Biochemist: The starting design is a nanobody, and the target is a general porin from Microbulbifer.

Target: MRFKLAALPLMLLAATAGAEEYNSFTKSKYTNLENDADRFTIGSQYFFSGKETLGPLKEFEYINKVSNIYGDFSHYNEGSEDSDIFTVGGEYFASNGIVLGAQLADWGEENIDTLSIGYLFTPNFLVSLEHEDNDSDNELSVNARYNHQLNATDYIGFDFSVDEEFDTRSLSSKYFTHLGGEQYLTAELAYVSYDEGDDYWKLGTEYFFTQRTSVGFTLDENEEFKLGMNHFFNRNFAVEAAYISNTDSDDDYDTYQIGMTVQL

Nanobody: QVQLVEYGGGSVQAGGYLRLSCVASGSILVFEELGWYRQAPGKERELVASIIFGGGTKYADSVKGRFTISRDNAKNTVYLQMNSLKPEDTAVYYCAADLDADLKVRYWGQGTQVTVSS

Modelled complex:
Amino acid sequence: MRFKLAALPLMLLAATAGAEEYNSFTKSKYTNLENDADRFTIGSQYFFSGKETLGPLKEFEYINKVSNIYGDFSHYNEGSEDSDIFTVGGEYFASNGIVLGAQLADWGEENIDTLSIGYLFTPNFLVSLEHEDNDSDNELSVNARYNHQLNATDYIGFDFSVDEEFDTRSLSSKYFTHLGGEQYLTAELAYVSYDEGDDYWKLGTEYFFTQRTSVGFTLDENEEFKLGMNHFFNRNFAVEAAYISNTDSDDDYDTYQIGMTVQL
Amino acid sequence: QVQLVEYGGGSVQAGGYLRLSCVASGSILVFEELGWYRQAPGKERELVASIIFGGGTKYADSVKGRFTISRDNAKNTVYLQMNSLKPEDTAVYYCAADLDADLKVRYWGQGTQVTVSS
Repeated sequence: MRFKLAALPLMLLAATAGAEEYNSFTKSKYTNLENDADRFTIGSQYFFSGKETLGPLKEFEYINKVSNIYGDFSHYNEGSEDSDIFTVGGEYFASNGIVLGAQLADWGEENIDTLSIGYLFTPNFLVSLEHEDNDSDNELSVNARYNHQLNATDYIGFDFSVDEEFDTRSLSSKYFTHLGGEQYLTAELAYVSYDEGDDYWKLGTEYFFTQRTSVGFTLDENEEFKLGMNHFFNRNFAVEAAYISNTDSDDDYDTYQIGMTVQL
Repeated sequence: QVQLVEYGGGSVQAGGYLRLSCVASGSILVFEELGWYRQAPGKERELVASIIFGGGTKYADSVKGRFTISRDNAKNTVYLQMNSLKPEDTAVYYCAADLDADLKVRYWGQGTQVTVSS
């Protein structure tokens, strides 16, 4: 008697097609700004189980479900002044659907500690409660993540957040599609609503010429744009570069970024 | 979250001056943008001036040449020097700071009243 293979071949193809697996991600970025200012960031994240790519080597499922730890360091400089931020944290995904998170951040003169508890109602729906505590005050927020699979490869995901005073509400969305061959497209929207002041929005898109090479563009409410590229030289190492400026002809700044990623 | 506290509001006669200060509870170098907003009774909050990390400054047309935004990174303080004040400048002035993130996370001060008598 033969097993019913229709579900098995589809699952096996999904598990093996276009997939690479990684446990460790180390990223660094240098940003050169005007007025003698720069930023440097380096961070690393380790996942206790392998994370599978969706085709492009930088693209992974919308909702993470793997326990992890991370740390990063940022150095901000302008003229004779500088400031450092250190962050460490982790997430624990229990088999019963409970998700616990903790983060410690040192802003030099202020510590910011975050605790979270969430629940994966399904693999595609996560709701979390987050408590942020600093030296002066605390804040509570509710976050929800929802992923909708359009087919075996394509998705549209959503993130919603609101703080306890309902002063700030955010919605973001990401659309991911396989165009055919090794080509992919992403589109992103972010919108932040404030009780006071103008709302903020940001749009972005990234086109993948191959699983290893892409170009991207973003534009936001302030008319700031970013033009970027990313390239994996092998399955483990990528470089990115970006140019940031403003479409308003009265703004005359130029910002340059270069970054590296190591994935193991 | 970061705390912002405004100082220096008050009442002045038209043609006078005031200097507002906004003191942050942490380093202001980590913010992508720092700004002053104002809100007159019955009106929406509007940008007055902003200063960008590593970048320039922006001013509302109604205040250009009269107001100056500046900062002292060592004191974690941003200033608004308001000269040649007009009755139309009467408002609650708010400090704002945008954190450097994929989405700008904005923090607000509680505001300080500025009143300009004719």

How does it sit?

Structural biologist: Every structure and outcome here is computed, not measured. Numbering runs sequentially along each chain, with no antibody scheme. In CDR1, Leu29 lies against target residues Glu81 to Ser83, and Val30 against the target's Tyr76, Ile85 and Trp107. CDR2's Phe53 covers a patch including target Leu33 and Arg39. CDR3 reaches the target's Trp107, Tyr194 and Tyr200, while framework Arg71 pairs with target Glu78.

Biochemist: Is the Val30→Lys candidate predicted to bind better?

Structural biologist: No, worse. Lysine keeps valine's contacts with target Tyr76, Ile85 and Trp107 and adds a hydrogen bond to that tryptophan's backbone. Elsewhere, the nanobody's Gln39 loses its bond to target Glu196. The local contacts don't explain the decline, and the starting design remains our baseline.

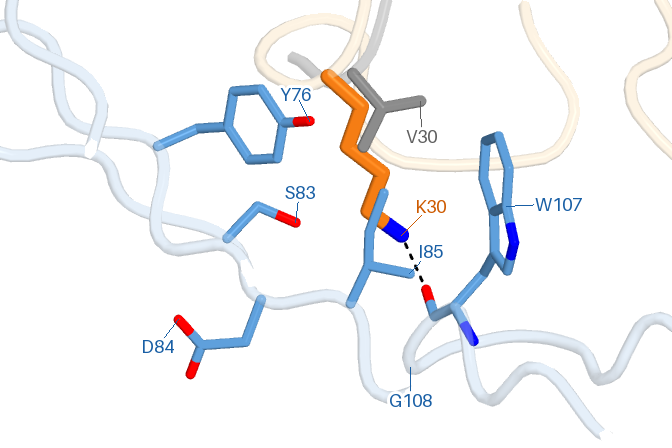
Val30→Lys near target Tyr76, Ile85 and Trp107, with the old side chain gray, the new one orange and target residues blue. Dashes in these pictures mark polar contacts in a single prediction; the description keeps to bonds found in a majority of the models.

Biochemist: Does predicted binding rise with Ser27→Glu, Val30→Thr, Gly56→Met and Asp102→Ser together?

Structural biologist: No, it falls sharply, and the candidate has no reliable placement. Ser27 hydrogen-bonds to target Ser83 in the baseline, so glutamate may bring unwelcome charge near the acidic residues next door. Threonine also makes position 30 more polar, but no single mutation can be blamed.

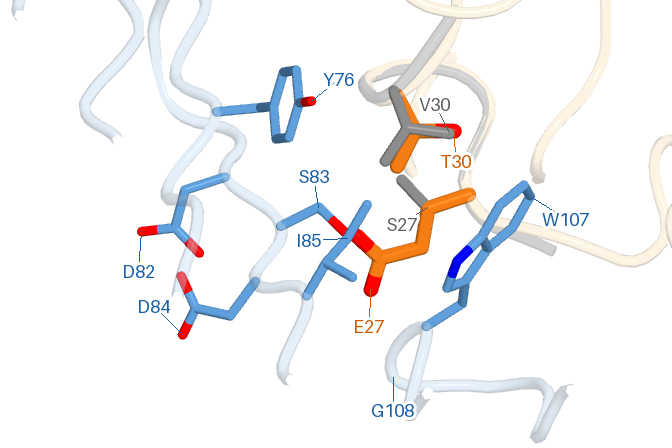
Val30→Thr and Ser27→Glu laid onto the earlier pose, near target Tyr76, Ser83 and Trp107.

Biochemist: Is binding expected to survive Ile52→Phe, Phe53→Pro, Gly56→Arg and Ala101→Leu?

Structural biologist: Yes, and it improves. Where Gly56 only grazes the target, arginine forms a salt bridge with target Asp251 and rests against Tyr253. Pro53 keeps just Arg39 from phenylalanine's broad patch, while the backbones of nanobody Leu29 and Phe31 gain bonds to that same arginine. Phe52 makes no consistent contact, and Leu101 very little. The new charge pair plausibly helps, but the credit is shared, and all four enter the baseline.

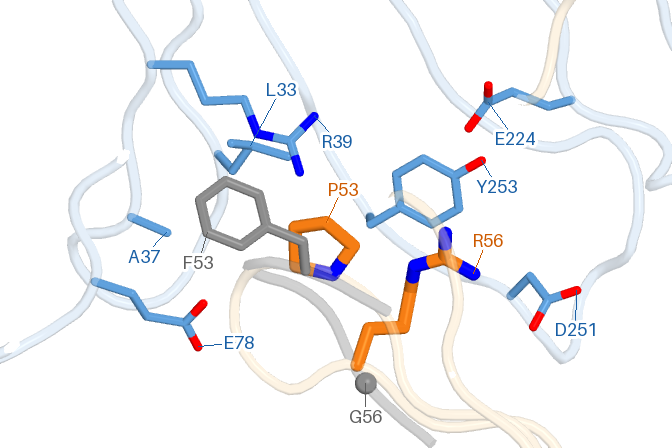
Phe53→Pro and Gly56→Arg, with target Arg39, Asp251 and Tyr253.

Biochemist: Do Phe31→Gly, Glu33→Gln, Val105→Ile and Arg106→Ser make a better predicted binder?

Structural biologist: No, a far worse one, with no dependable pose. Serine is too short to mimic Arg106 lying against target Tyr194. Glycine may loosen CDR1 just where Phe31's backbone binds target Arg39. Either is only a suspect, and the baseline stands.

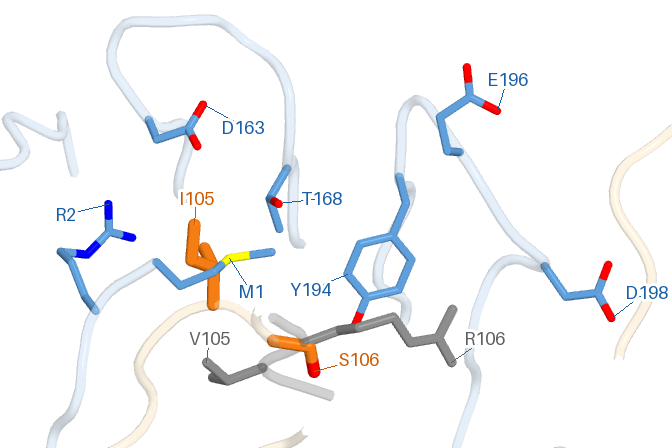
Arg106→Ser and Val105→Ile laid onto the earlier pose, near target Tyr194, Glu196 and Asp198.

Biochemist: Does modelled binding go up after Leu29→Thr, Gly55→Arg, Lys58→Arg and Leu99→Ile?

Structural biologist: No, it drops steeply. Thr29 hydrogen-bonds to target Ser83 but gives up leucine's packing on Tyr76, Glu81 and Asp82. Ile99 keeps target Trp107 but loses Phe3. Arg58 gains a salt bridge to target Asp251, and Arg55 a backbone bond to Glu78, yet the pose shifts. Perhaps the added polar contacts cannot repay the lost packing. None is kept.

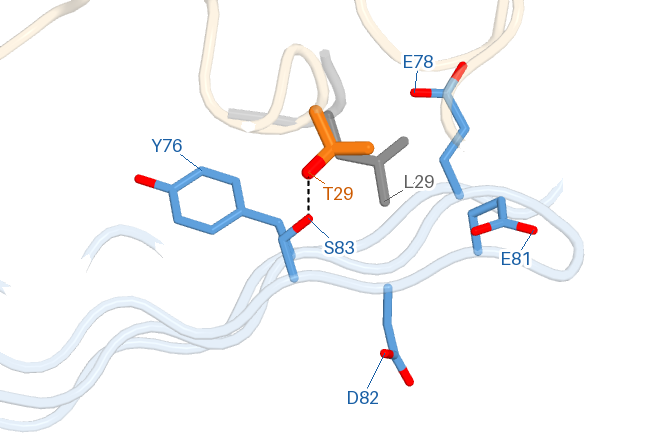
Leu29→Thr beside target Tyr76, Glu81, Asp82 and Ser83.

Biochemist: Does predicted binding withstand Val30→Arg, Glu33→Lys, Arg56→Ser and Arg106→Asp?

Structural biologist: No, it weakens greatly, and no trustworthy pose emerges. Ser56 cannot reproduce the salt bridge to target Asp251, and Asp106 reverses a charge near the acidic Glu196 and Asp198. Those losses could mask anything positions 30 and 33 contribute. The baseline stays.

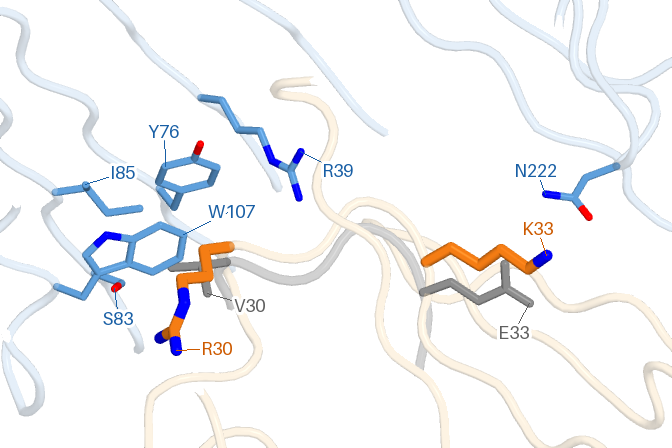
Val30→Arg and Glu33→Lys, with target Tyr76, Trp107 and Asn222.

Biochemist: Is Leu101→Phe predicted to be an improvement?

Structural biologist: No, it is comparable. Leucine brushes target Tyr200 and Asn222, whereas the ring settles against Ile244. Nanobody Ala74 meanwhile loses target Glu81. That looks like an even trade, so leucine stays.

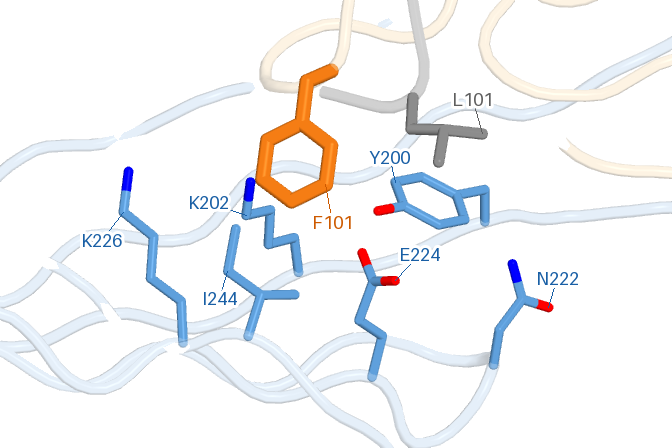
Leu101→Phe among target Tyr200, Asn222 and Ile244.

Biochemist: Does computed binding rise with Thr57→Phe?

Structural biologist: No, it stays flat. Both side chains merely skim target Asp251, so the ring apparently finds nothing to bury itself against. We keep threonine.

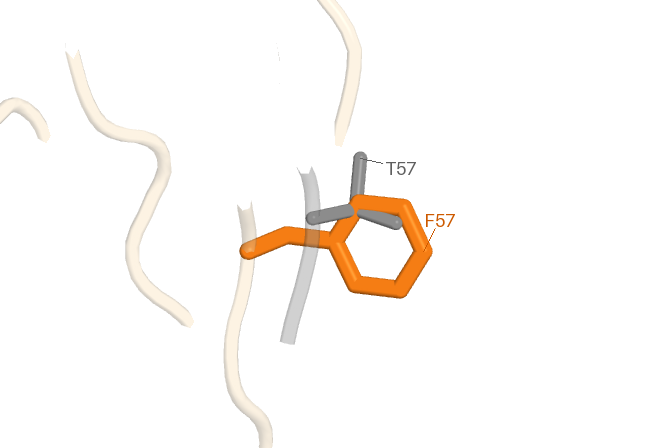
Thr57→Phe, with no target residue close enough to draw.

Biochemist: Is binding predicted to come through Leu103→Phe intact?

Structural biologist: Yes, essentially unchanged. Leucine has no lasting contact in this baseline, and phenylalanine reaches target Ala190. So small a surface probably offers little, and the mutation is not adopted.

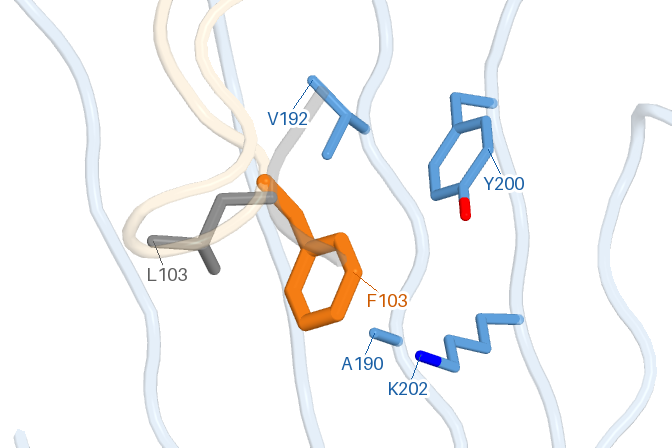
Leu103→Phe near target Ala190, Val192 and Tyr200.

Biochemist: On the present baseline, is Val30→Lys the better predicted binder?

Structural biologist: Yes, this time it is, and it joins the baseline. Lysine again packs against target Tyr76, Ile85 and Trp107, as valine does. The gains lie elsewhere: nanobody Lys58 bonds to target Asn222, Val105 meets Phe166 and Trp108 meets Glu196, although Asp102 loses its salt bridge to target Lys202. The reversal suggests that this lysine's value depends on how the rest of the nanobody sits.

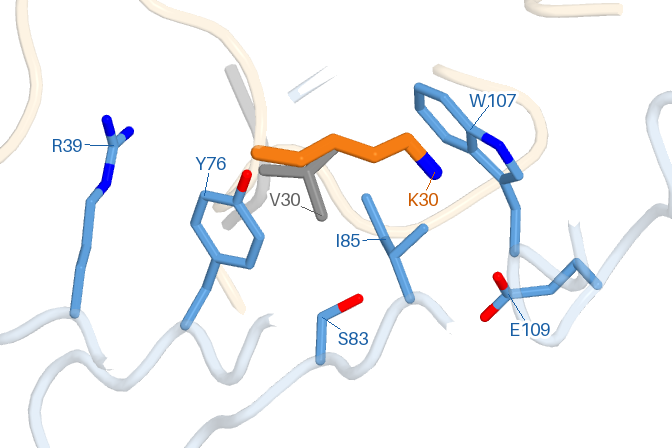
Val30→Lys on the updated baseline, beside target Tyr76, Ile85 and Trp107.

Biochemist: Does predicted binding increase after Lys30→Ser?

Structural biologist: No, it falls a long way. Serine only grazes target Ser83 and Trp107, abandoning lysine's packing, and new contacts elsewhere don't compensate. Position 30 seems to need nonpolar bulk, which either valine or lysine's hydrocarbon stem can supply. Lysine stays.

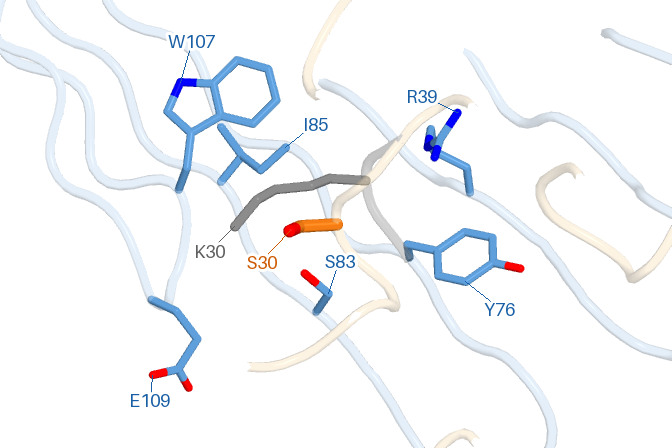
Lys30→Ser near target Tyr76, Ser83, Ile85 and Trp107.

Biochemist: Does modelled binding hold up under Glu33→Lys alone?

Structural biologist: Yes, and it improves, giving a new baseline. Like glutamate, lysine hydrogen-bonds to target Asn222, but it adds a salt bridge to Asp198. Nanobody Tyr37 also gains a bond to that aspartate, while some hydrogen bonds elsewhere come and go. Positive charge likely suits this acidic patch, and the earlier collapse involving Lys33 probably reflects its companion mutations or the different background.

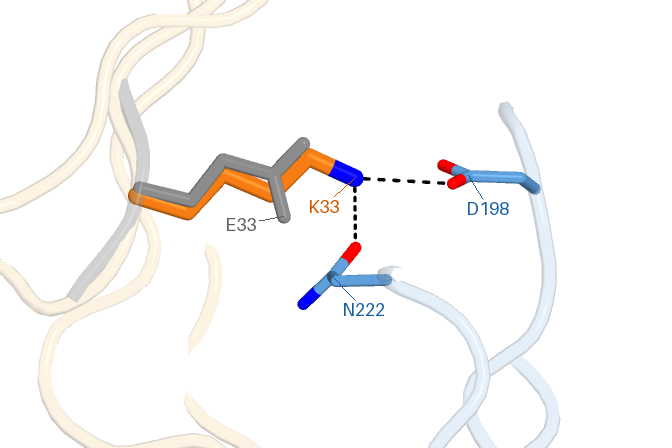
Glu33→Lys with target Asp198 and Asn222.

Biochemist: Is the Leu101→Tyr candidate expected to bind better?

Structural biologist: No, about equally. Leucine now rests on target Tyr200, while tyrosine finds no stable partner. Together with the phenylalanine result, that suggests a tolerant position. We retain leucine.

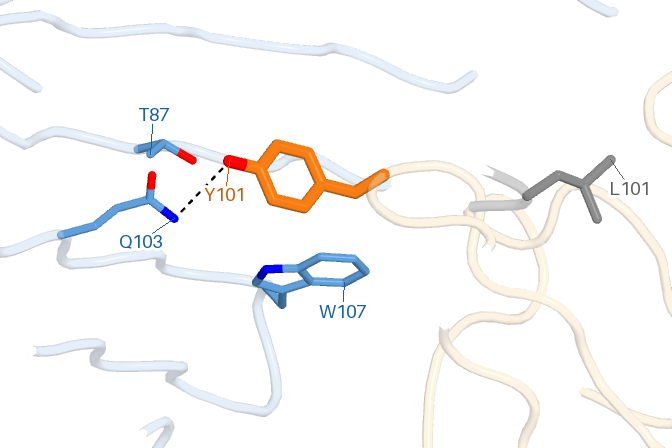
Leu101→Tyr, with the old binder laid onto the new pose, near target Thr87, Gln103 and Trp107.

Biochemist: Does predicted binding climb with Phe31→Trp?

Structural biologist: No, it stays level. Either residue makes only glancing contact with target Arg39, so the larger ring seems to add nothing. The baseline is unchanged.

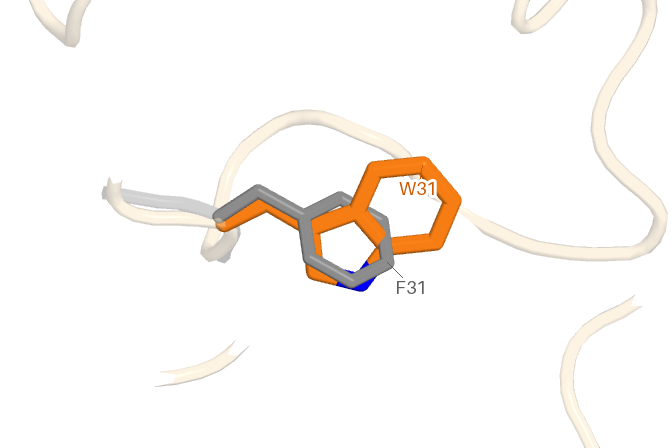
Phe31→Trp, with no target residue near enough to show.

Biochemist: Which design comes out best overall?

Structural biologist: The one carrying Val30→Lys, Glu33→Lys, Ile52→Phe, Phe53→Pro, Gly56→Arg and Ala101→Leu. It is predicted to bind far better than the start, with a confidently modelled interface.

Final nanobody: QVQLVEYGGGSVQAGGYLRLSCVASGSILKFEKLGWYRQAPGKERELVASIFPGGRTKYADSVKGRFTISRDNAKNTVYLQMNSLKPEDTAVYYCAADLDLDLKVRYWGQGTQVTVSS

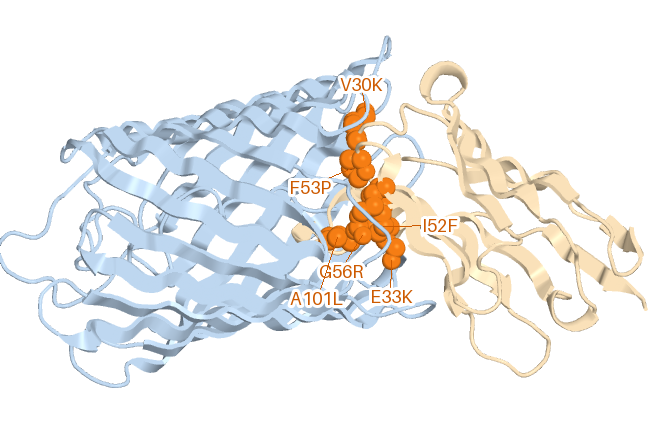
The whole final complex, with the target pale blue, the binder pale orange and side chains that differ from the start as orange spheres.

Biochemist: So what does this target want from a binder?

Structural biologist: The predictions favor positive side chains placed against its acidic residues. Nanobody Lys33 and Arg106 pair with target Asp198, Arg56 with Asp251, and framework Arg45 and Arg71 with Glu196 and Glu78. Acidic side chains fit where the target is basic: Glu32 meets its Arg39, and Asp100 and Asp102 meet its Lys4.

They also favor nonpolar packing, with nanobody Leu29 on target Tyr76, Lys30's stem and Leu99 on Trp107, and Val105 on Phe166. Of all these positions, only 30 and 33 have support from single mutations; the rest are inferred from contacts or grouped changes.

Avoid a small polar residue at 30, and be wary of one at 29 or of removing the arginines at 56 and 106. Larger rings at 31, 57, 101 and 103 bring no predicted gain, and added positive charge is no guarantee, since it appears to help only when the whole pose accommodates it.